# Designing a minibinder against a bacterial YhcH/YjgK/YiaL family protein

The target is a bacterial protein of the YhcH/YjgK/YiaL family, or possibly one domain of it.

Target sequence: MIYDSLVNFCDYLCLHPHFKSVHAFIKENNMAAMAEGKYEVNNQGAFVLISEYNTKEISEGFIECHRKYIDIQILLEGRERIGICNILECKEYPYDPDKDLQKLAGEVSFIKMAPEHFVIFFPRDGHMTQIKCGDFPEKVRKVVFKVPILSLTS

The site includes a helical stretch from Asn8 to Leu15, the loop after it, and the nearby strand residues Ile2 and Asp4. It extends across Phe122 to Asp125 and onto the C-terminal tail, which here begins at Ile149.

The binder is a 69-residue minibinder with four helices.

Starting sequence: NRELFGMSEEEYQRYANMILKMIREGGEKYYRGIKSEARALIIARALRELYPPEVGEEFLRLWRKYNGQ

Backbone model:
Amino acid sequence: MIYDSLVNFCDYLCLHPHFKSVHAFIKENNMAAMAEGKYEVNNQGAFVLISEYNTKEISEGFIECHRKYIDIQILLEGRERIGICNILECKEYPYDPDKDLQKLAGEVSFIKMAPEHFVIFFPRDGHMTQIKCGDFPEKVRKVVFKVPILSLTS
Amino acid sequence: NRELFGMSEEEYQRYANMILKMIREGGEKYYRGIKSEARALIIARALRELYPPEVGEEFLRLWRKYNGQ
């Protein structure tokens, strides 16, 4: 798991050949003005999801991880807490290959996520997202880049 | 690691070699642009989670080379 300021994103480009496509997309698009939906980032399987939601209670959350994609998440508006764990320390439920989703059970440590920052979730990073920071739900606008691990075609 | 990703051994090795090539081709501007040793260590740790150990080791070697370590 990596959490850093967006101004430092260029330092992480060596982690995957498609991270430069993600960086270019961030630089070349006014994501705050884009409608909710799914958008292609490159022609090699990287894409981005733009969504709005209200944050929720911890009791409504679940821990998840992904096997086919690296997540790069950015808040455009609002704030949320994200619960973090290593999947090797969790109970694993069956993996759903169609959704690229595995639910987990275990203890998490929370971080607060704010605008102008990014988080990267690798396959071993269990995460529980969308959790409210204060006593009340908040509206959040979030960008989730999906970078395929298995995309080796140039 | 490759088992978590659902890759064959051949696919994983090709992927790791592509990343290793990208790291070797990064150049002085990129490595010197990473101003923090703490950030360089975070990157190397992330590479070790994703790829064979030599990938993260080569990243650190080059970062230290260009930053006078």
């Amino acid at each position: 798991m990596i959490y850093d300021s967006l101004v430092n994103f260029c330092d992480y480009l060596c982690l995957h050949p498609h991270f430069k496509s993600v960086h270019a997309f961030i630089k070349e698009n006014n994501m705050a003005a884009m409608a909710e939906g799914k958008y292609e980032v490159n022609n090699q399987g990287a894409f981005v999801l733009i969504s709005e939601y209200n944050t929720k209670e911890i009791s409504e959350g679940f821990i998840e991880c992904h096997r086919k994609y690296i997540d790069i998440q950015i808040l455009l508006e609002g704030r949320e807490r994200i619960g973090i764990c290593n999947i090797l320390e969790c109970k694993e439920y069956p993996y759903d290959p169609d959704k690229d989703l595995q639910k987990l059970a275990g203890e998490v440590s929370f971080i607060k996520m704010a605008p102008e920052h990014f988080v990267i979730f690798f396959p071993r990073d269990g995460h529980m997202t969308q959790i409210k920071c204060g006593d009340f739900p908040e509206k959040v606008r979030k960008v989730v880049f999906k970078v395929p691990i298995l995309s080796l075609t140039s | 690691n490759r088992e978590l990703f659902g890759m064959s051994e051949e696919e994983y090795q090709r992927y790791a070699n592509m990343i290793l090539k990208m790291i070797r081709e990064g150049g002085e501007k990129y490595y010197r642009g990473i101003k923090s040793e703490a950030r360089a260590l975070i990157i190397a740790r992330a590479l070790r989670e994703l790829y064979p150990p030599e990938v993260g080791e080569e990243f650190l070697r080059l970062w230290r080379k260009y930053n006078g370590q």

All structures and binding outcomes here come from computational prediction, and none has been measured in an experiment. Each step makes one or more substitutions in the best design so far and is compared with it.

## Helix 1 and the surrounding contacts

Step 1. What does R14Q do in the binder's first helix?

Prediction: the substitution is neutral. Neither arginine nor glutamine keeps steady contact with the target, so removing the charge appears to cost nothing. The starting design stays.

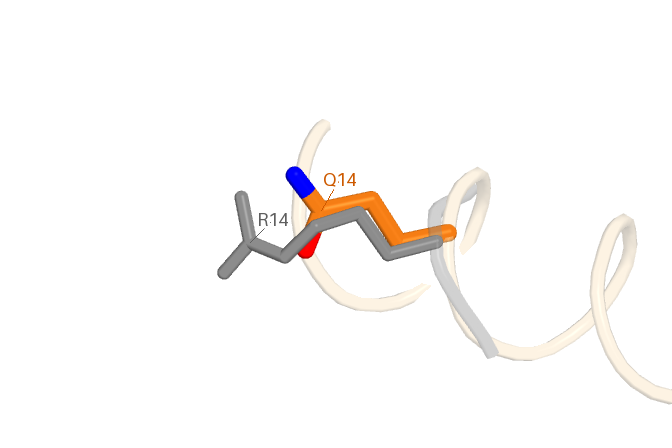
R14Q, with the old side chain gray and the new one orange; target residues, blue in these close-ups, are too distant to appear. Each close-up shows one of several predicted models, with close polar atoms joined by dashes; only those that persist from model to model count as bonds in the text.

Step 2. How do Y15L in helix 1 and Y30W in helix 2 fare together?

Prediction: they are tolerated, without a gain. Binder Tyr15 hydrogen-bonds to the backbone of target Ile149 and lies against Ile149 and Leu152, whereas leucine rests on target Pro17. Binder Trp30 keeps the tyrosine's contact with target Cys14 but loses its packing and backbone hydrogen bond at Asp11. Neither hydroxyl seems essential, and the pair is not kept.

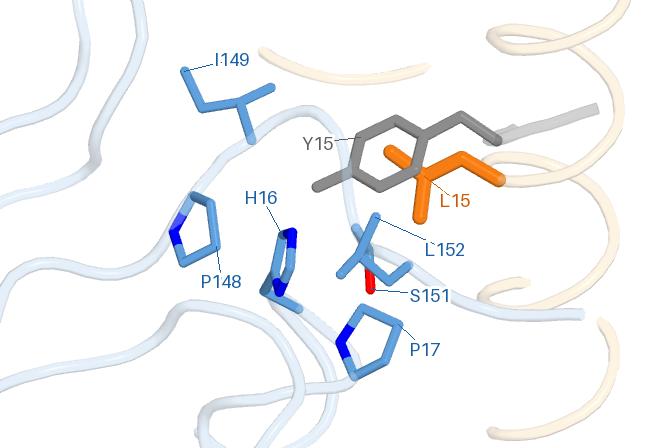
Y15L among target His16, Pro17, Ile149 and Leu152.

Step 3. What follows from N1M at the binder's N-terminus and R39H in helix 3?

Prediction: affinity falls sharply. Binder Asn1 hydrogen-bonds to target Arg124, which methionine only grazes. Binder Arg39 forms salt bridges with target Asp4 and Asp11 and lies along Asn8 and Tyr12. Histidine, shorter and mostly uncharged, manages just a hydrogen bond to Asp4. The lost charge pairing is a plausible cause, although two residues change at once. Both substitutions are dropped.

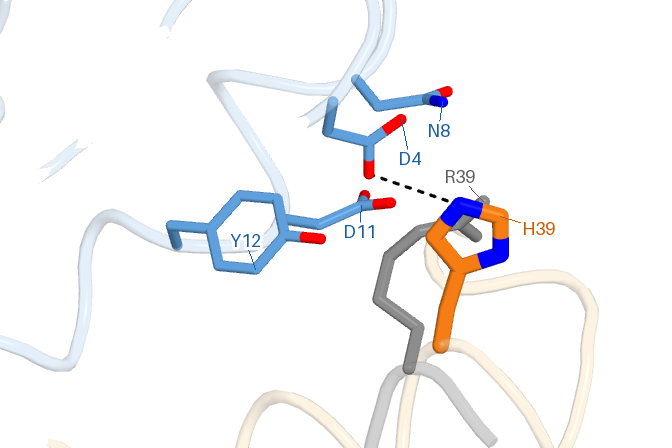
R39H beside target Asp4, Asn8, Asp11 and Tyr12.

Step 4. Does E3I, in the binder's N-terminal loop, make a difference?

Prediction: binding is about the same. Neither side chain steadily meets the target. The hydrogen bond from binder Asn1 to target Arg124 disappears without penalty, which casts more suspicion on R39H in step 3. The starting design stays.

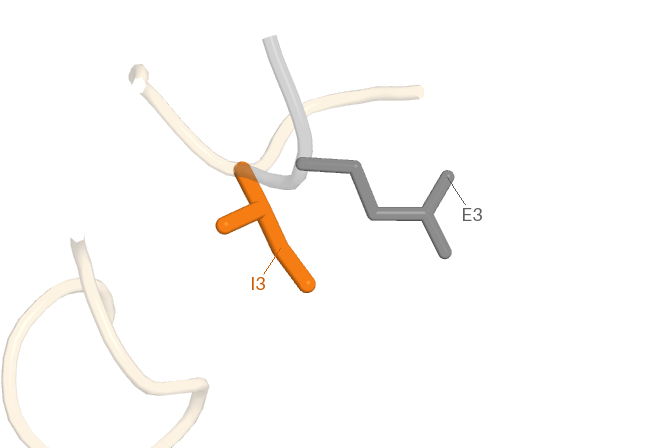
E3I, with the old binder laid onto the new pose and no target residue near enough to draw.

Step 5. What happens when Y15T and M22G shrink two side chains in helix 1?

Prediction: the pair is neutral. Binder Thr15 only brushes the target's tail, giving up the tyrosine's hydrogen bond and packing. Gly22 loses the methionine's contacts with target Cys14, His16 and Pro17. The contacts do not explain why so much can go at no apparent cost. Neither substitution is kept.

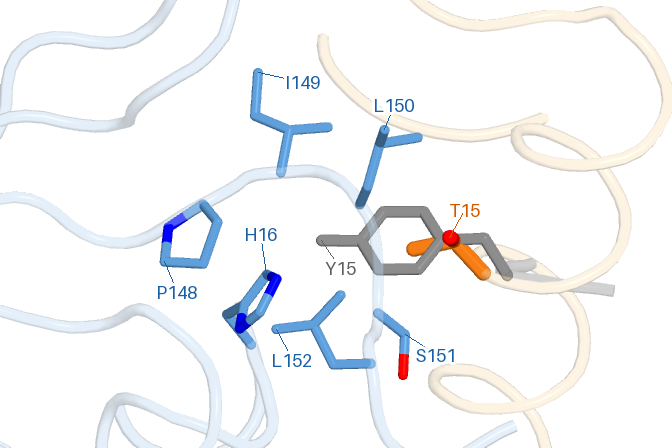
Y15T near target His16 and the tail from Pro148 to Leu152.

## Around the target's helical stretch

Step 6. How does the binder respond to Y30K in helix 2 combined with R39H in helix 3?

Prediction: it binds worse. Binder Lys30 scarcely reaches target Cys14 and loses the tyrosine's hold on Asp11. Binder His39 touches target Asp11 and hydrogen-bonds to Tyr12, but the salt bridges are gone. Both designs carrying R39H decline, suggesting that these aspartates favor a long, positive partner, though R39H is never tried alone. The pair is discarded.

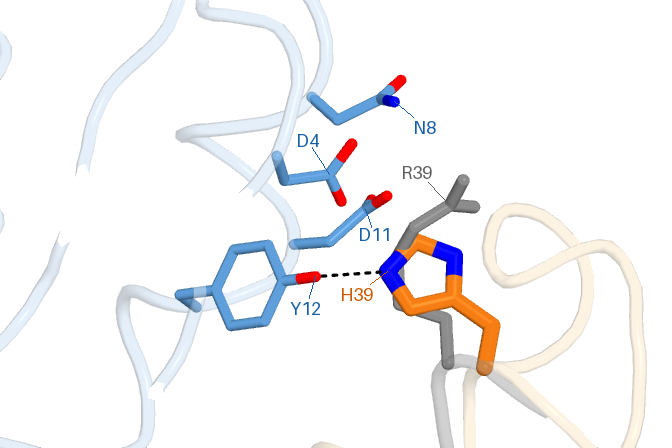
R39H with target Asp4, Asn8, Asp11 and Tyr12 around it.

Step 7. What comes of G26M in helix 1?

Prediction: the design is a better binder. Glycine has no side chain and no steady target contact, while methionine reaches target Leu13 and Cys14. Its flexible, nonpolar chain probably covers hydrophobic surface that was left unused, and methionine also suits a helix better than glycine does. The gain comes even as binder Phe5 leaves target Pro123 and binder Tyr15 stops packing against target Ile149. G26M is carried forward in a new best design so far.

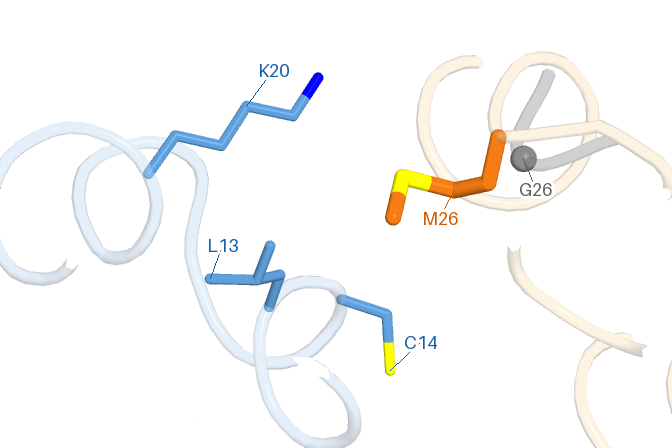
G26M next to target Leu13, Cys14 and Lys20.

## Helix 3 and the binder's N-terminal loop

Step 8. What is the effect of F5Y in the loop together with L47M in helix 3?

Prediction: affinity holds steady. Binder Tyr5 keeps the phenylalanine's contact with target Ile149 and adds Pro123. Binder Met47 stays on target Cys14 but leaves Leu15, which binder Ile43 now touches. These conservative swaps seem merely to redistribute nonpolar contact, and neither is kept.

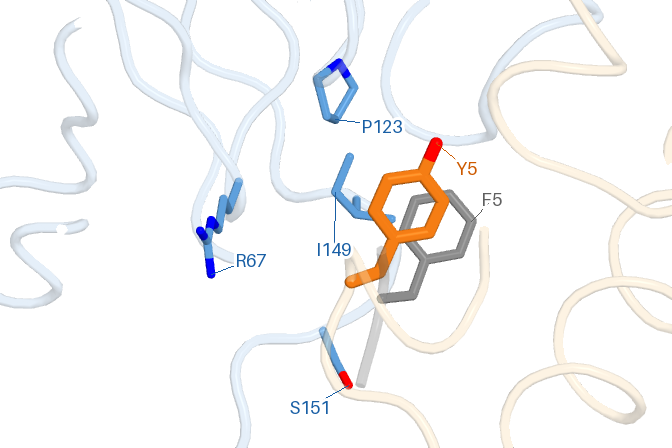
F5Y among target Arg67, Pro123, Ile149 and Ser151.

Step 9. And if L47M is paired with N1L at the N-terminus?

Prediction: this pair is tolerated, with no advantage. Binder Leu1 rests against target Arg124, which asparagine hardly reaches in the best design so far. Binder Met47 covers target Cys14 and Leu15 just as leucine does, so either nonpolar chain appears to serve. Nothing is carried forward from this step.

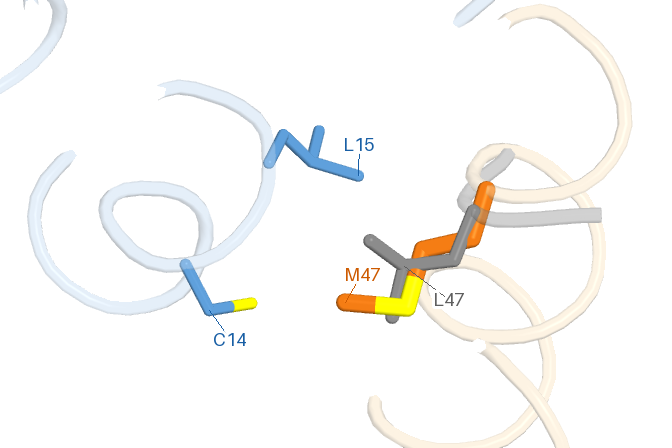
L47M against target Cys14 and Leu15.

Step 10. What does L50F do near the end of helix 3?

Prediction: it is deleterious. Binder Leu50 sits against target Phe122, and phenylalanine keeps that contact while adding Pro123. Elsewhere, binder Tyr15 regains target Ile149 and binder Ile42 loses target Ile2. The rigid ring may shift how helix 3 sits, but the contacts alone do not account for the decline. Leu50 stays.

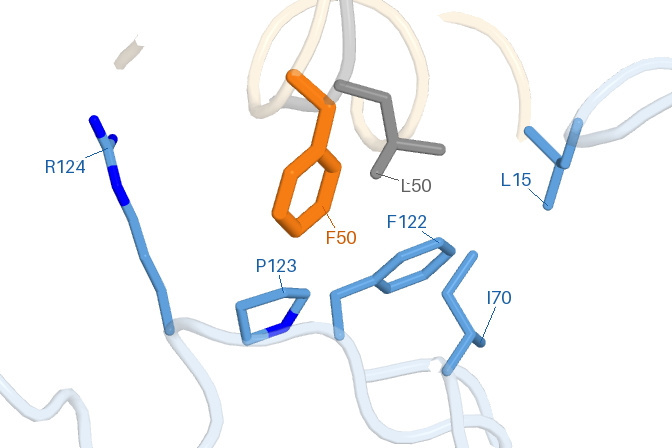
L50F near target Leu15, Ile70, Phe122, Pro123 and Arg124.

Step 11. One position earlier in that helix, does E49A matter?

Prediction: the substitution is neutral. Binder Glu49 lies close to target Asp125, another negative charge. Alanine removes that pairing and makes no steady contact of its own. Any repulsion is probably weak, perhaps screened by water. Glu49 stays.

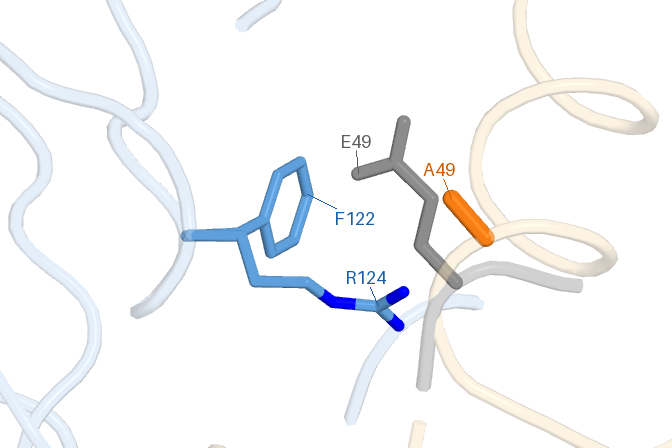
E49A near target Phe122 and Arg124.

## The target's tail and the loop at Pro17

Step 12. What happens when E3I in the N-terminal loop joins Y15A in helix 1?

Prediction: affinity rises. Binder Ile3 only skims target Arg124. Binder Tyr15 by now makes just glancing contact with target His16 and Pro17, whereas alanine fits against target Leu150. Binder Met18 and Ile19 also meet Leu150, while Phe5 trades target Ile149 for Arg67.

Removing the ring may make room for Leu150 to settle against helix 1. Leucine and threonine at position 15 brought no gain in earlier pairs, so the side chain may need to be very small. E3I alone was neutral, but in a different background, so the credit remains uncertain. Both substitutions enter the new best design so far.

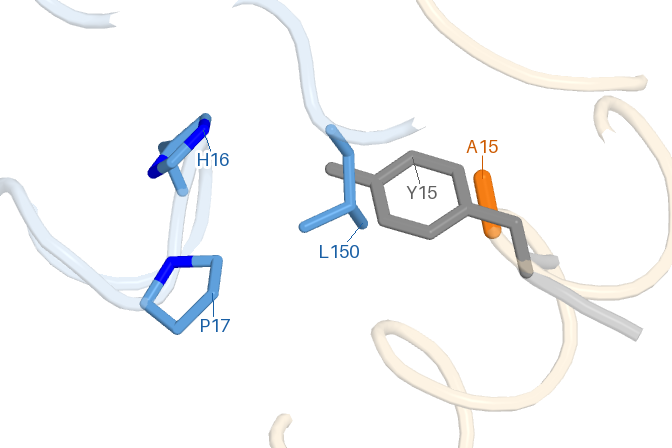
Y15A beside target His16, Pro17 and Leu150.

Step 13. How does L47K fare in helix 3?

Prediction: the design is a poorer binder. Binder Lys47 touches target Cys14 and hydrogen-bonds to its backbone, but gives up the leucine's contact with Leu15. Binder Ala15 and Met18 also lose target Leu150. Since methionine was tolerated here, the likely problem is placing a charge on a nonpolar patch, a cost the hydrogen bond may not repay. Leu47 stays.

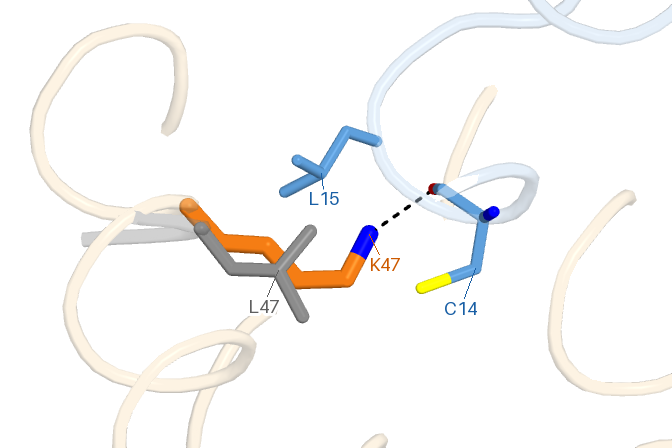
L47K beside target Cys14 and Leu15.

Step 14. What about Y51V, in the loop after helix 3?

Prediction: it is tolerated. Binder Tyr51 hydrogen-bonds to the backbone of target Leu15 and leans on Leu150. Valine cannot make that bond and hardly reaches Leu150. Other contacts shift, with binder Met18 moving from target Leu150 to Pro17, and may compensate. With no gain, Tyr51 stays.

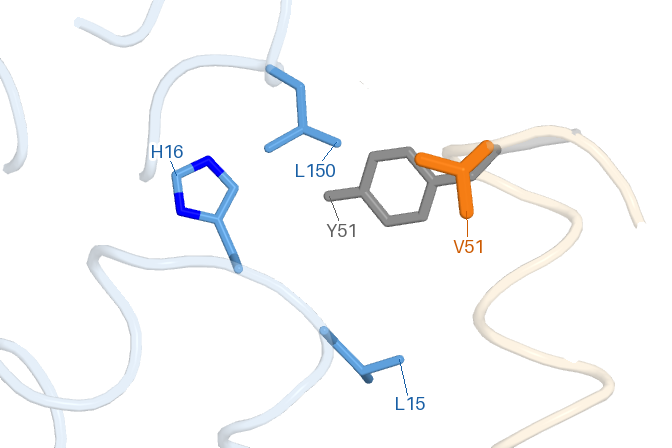
Y51V near target Leu15, His16 and Leu150.

Step 15. What results from F5P in the N-terminal loop and M18F in helix 1?

Prediction: the pair is advantageous. Binder Pro5 keeps contact with target Arg67 but gives up Ile87 and Pro123. Binder Phe18 spans target Pro17, Leu150 and Leu152, where methionine meets only Leu150. Nearby, binder Glu11 gains a hydrogen bond to target Ser151, and binder Arg14 settles against target Leu152.

The broad ring may help hold the tail against helix 1, while proline may stiffen the binder's loop. Their effects cannot be separated, and both are carried into the new best design so far.

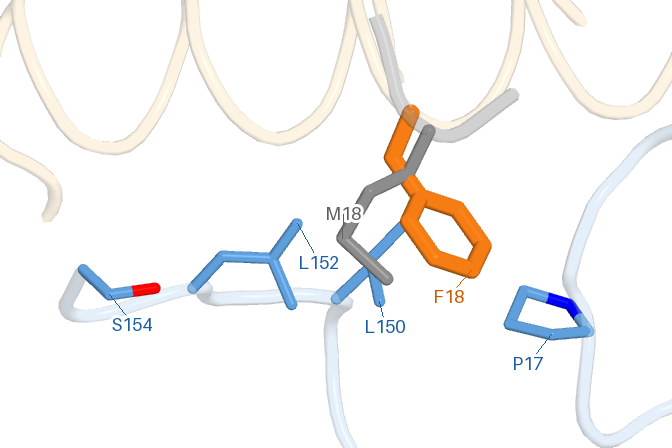
M18F among target Pro17, Leu150, Leu152 and Ser154.

Step 16. What do A15W in helix 1 and G33E in helix 2 do together?

Prediction: the design binds worse. Binder Trp15 reaches target Pro17 and Leu152 but loses the alanine's contact with Leu150. Binder Ile19 also loses that leucine, and the new tail contacts of binder Glu11 and Arg14 vanish. The bulky ring plausibly displaces the tail. Binder Glu33, like the glycine, only brushes target Asp11, though their like charges could contribute. Neither substitution is kept.

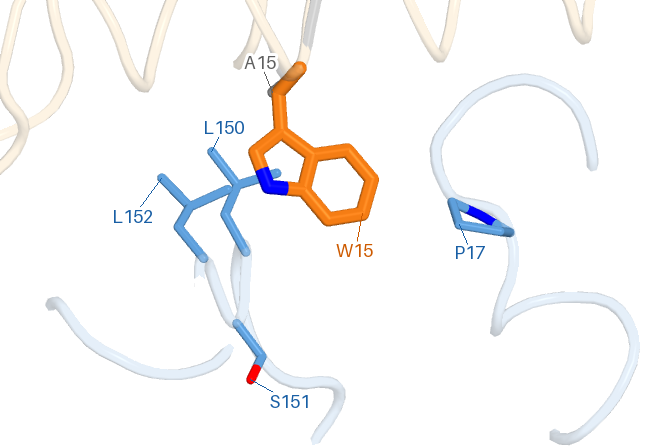
A15W among target Pro17, Leu150, Ser151 and Leu152.

## The interface as a whole

The best design overall comes from step 15 and carries E3I, F5P, Y15A, M18F and G26M. It is predicted to bind far better than the starting design, and its interface is modelled with confidence.

Final sequence: NRILPGMSEEEYQRAANFILKMIREMGEKYYRGIKSEARALIIARALRELYPPEVGEEFLRLWRKYNGQ

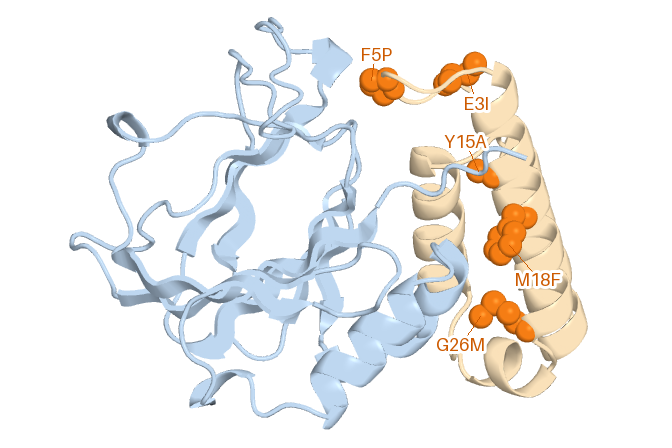
The final complex, with the target pale blue, the binder pale orange and the side chains that differ from the start as orange spheres.

What does this target want from a binder? The predictions favor nonpolar cover for the target's Leu13, Cys14 and Leu15, supplied by methionine at binder position 26 and leucine or methionine at 47. They favor leucine at binder position 50, against target Ile70 and Phe122, and arginine at 39, paired with target Asp4 and Asp11.

At the target's tail, they favor a very small side chain at binder position 15 beside an aromatic one at 18, so that Ala15, Phe18 and Ile19 gather around target Leu150. The evidence for positions 15, 18 and 39 comes from paired substitutions and is less direct.

The predictions argue against lysine at binder position 47 and phenylalanine at 50 and, more tentatively, against histidine at 39 and tryptophan at 15. The hydrogen bonds from binder Asn1 and Tyr51 appear dispensable, and removing the charge at binder position 49 brings no predicted benefit.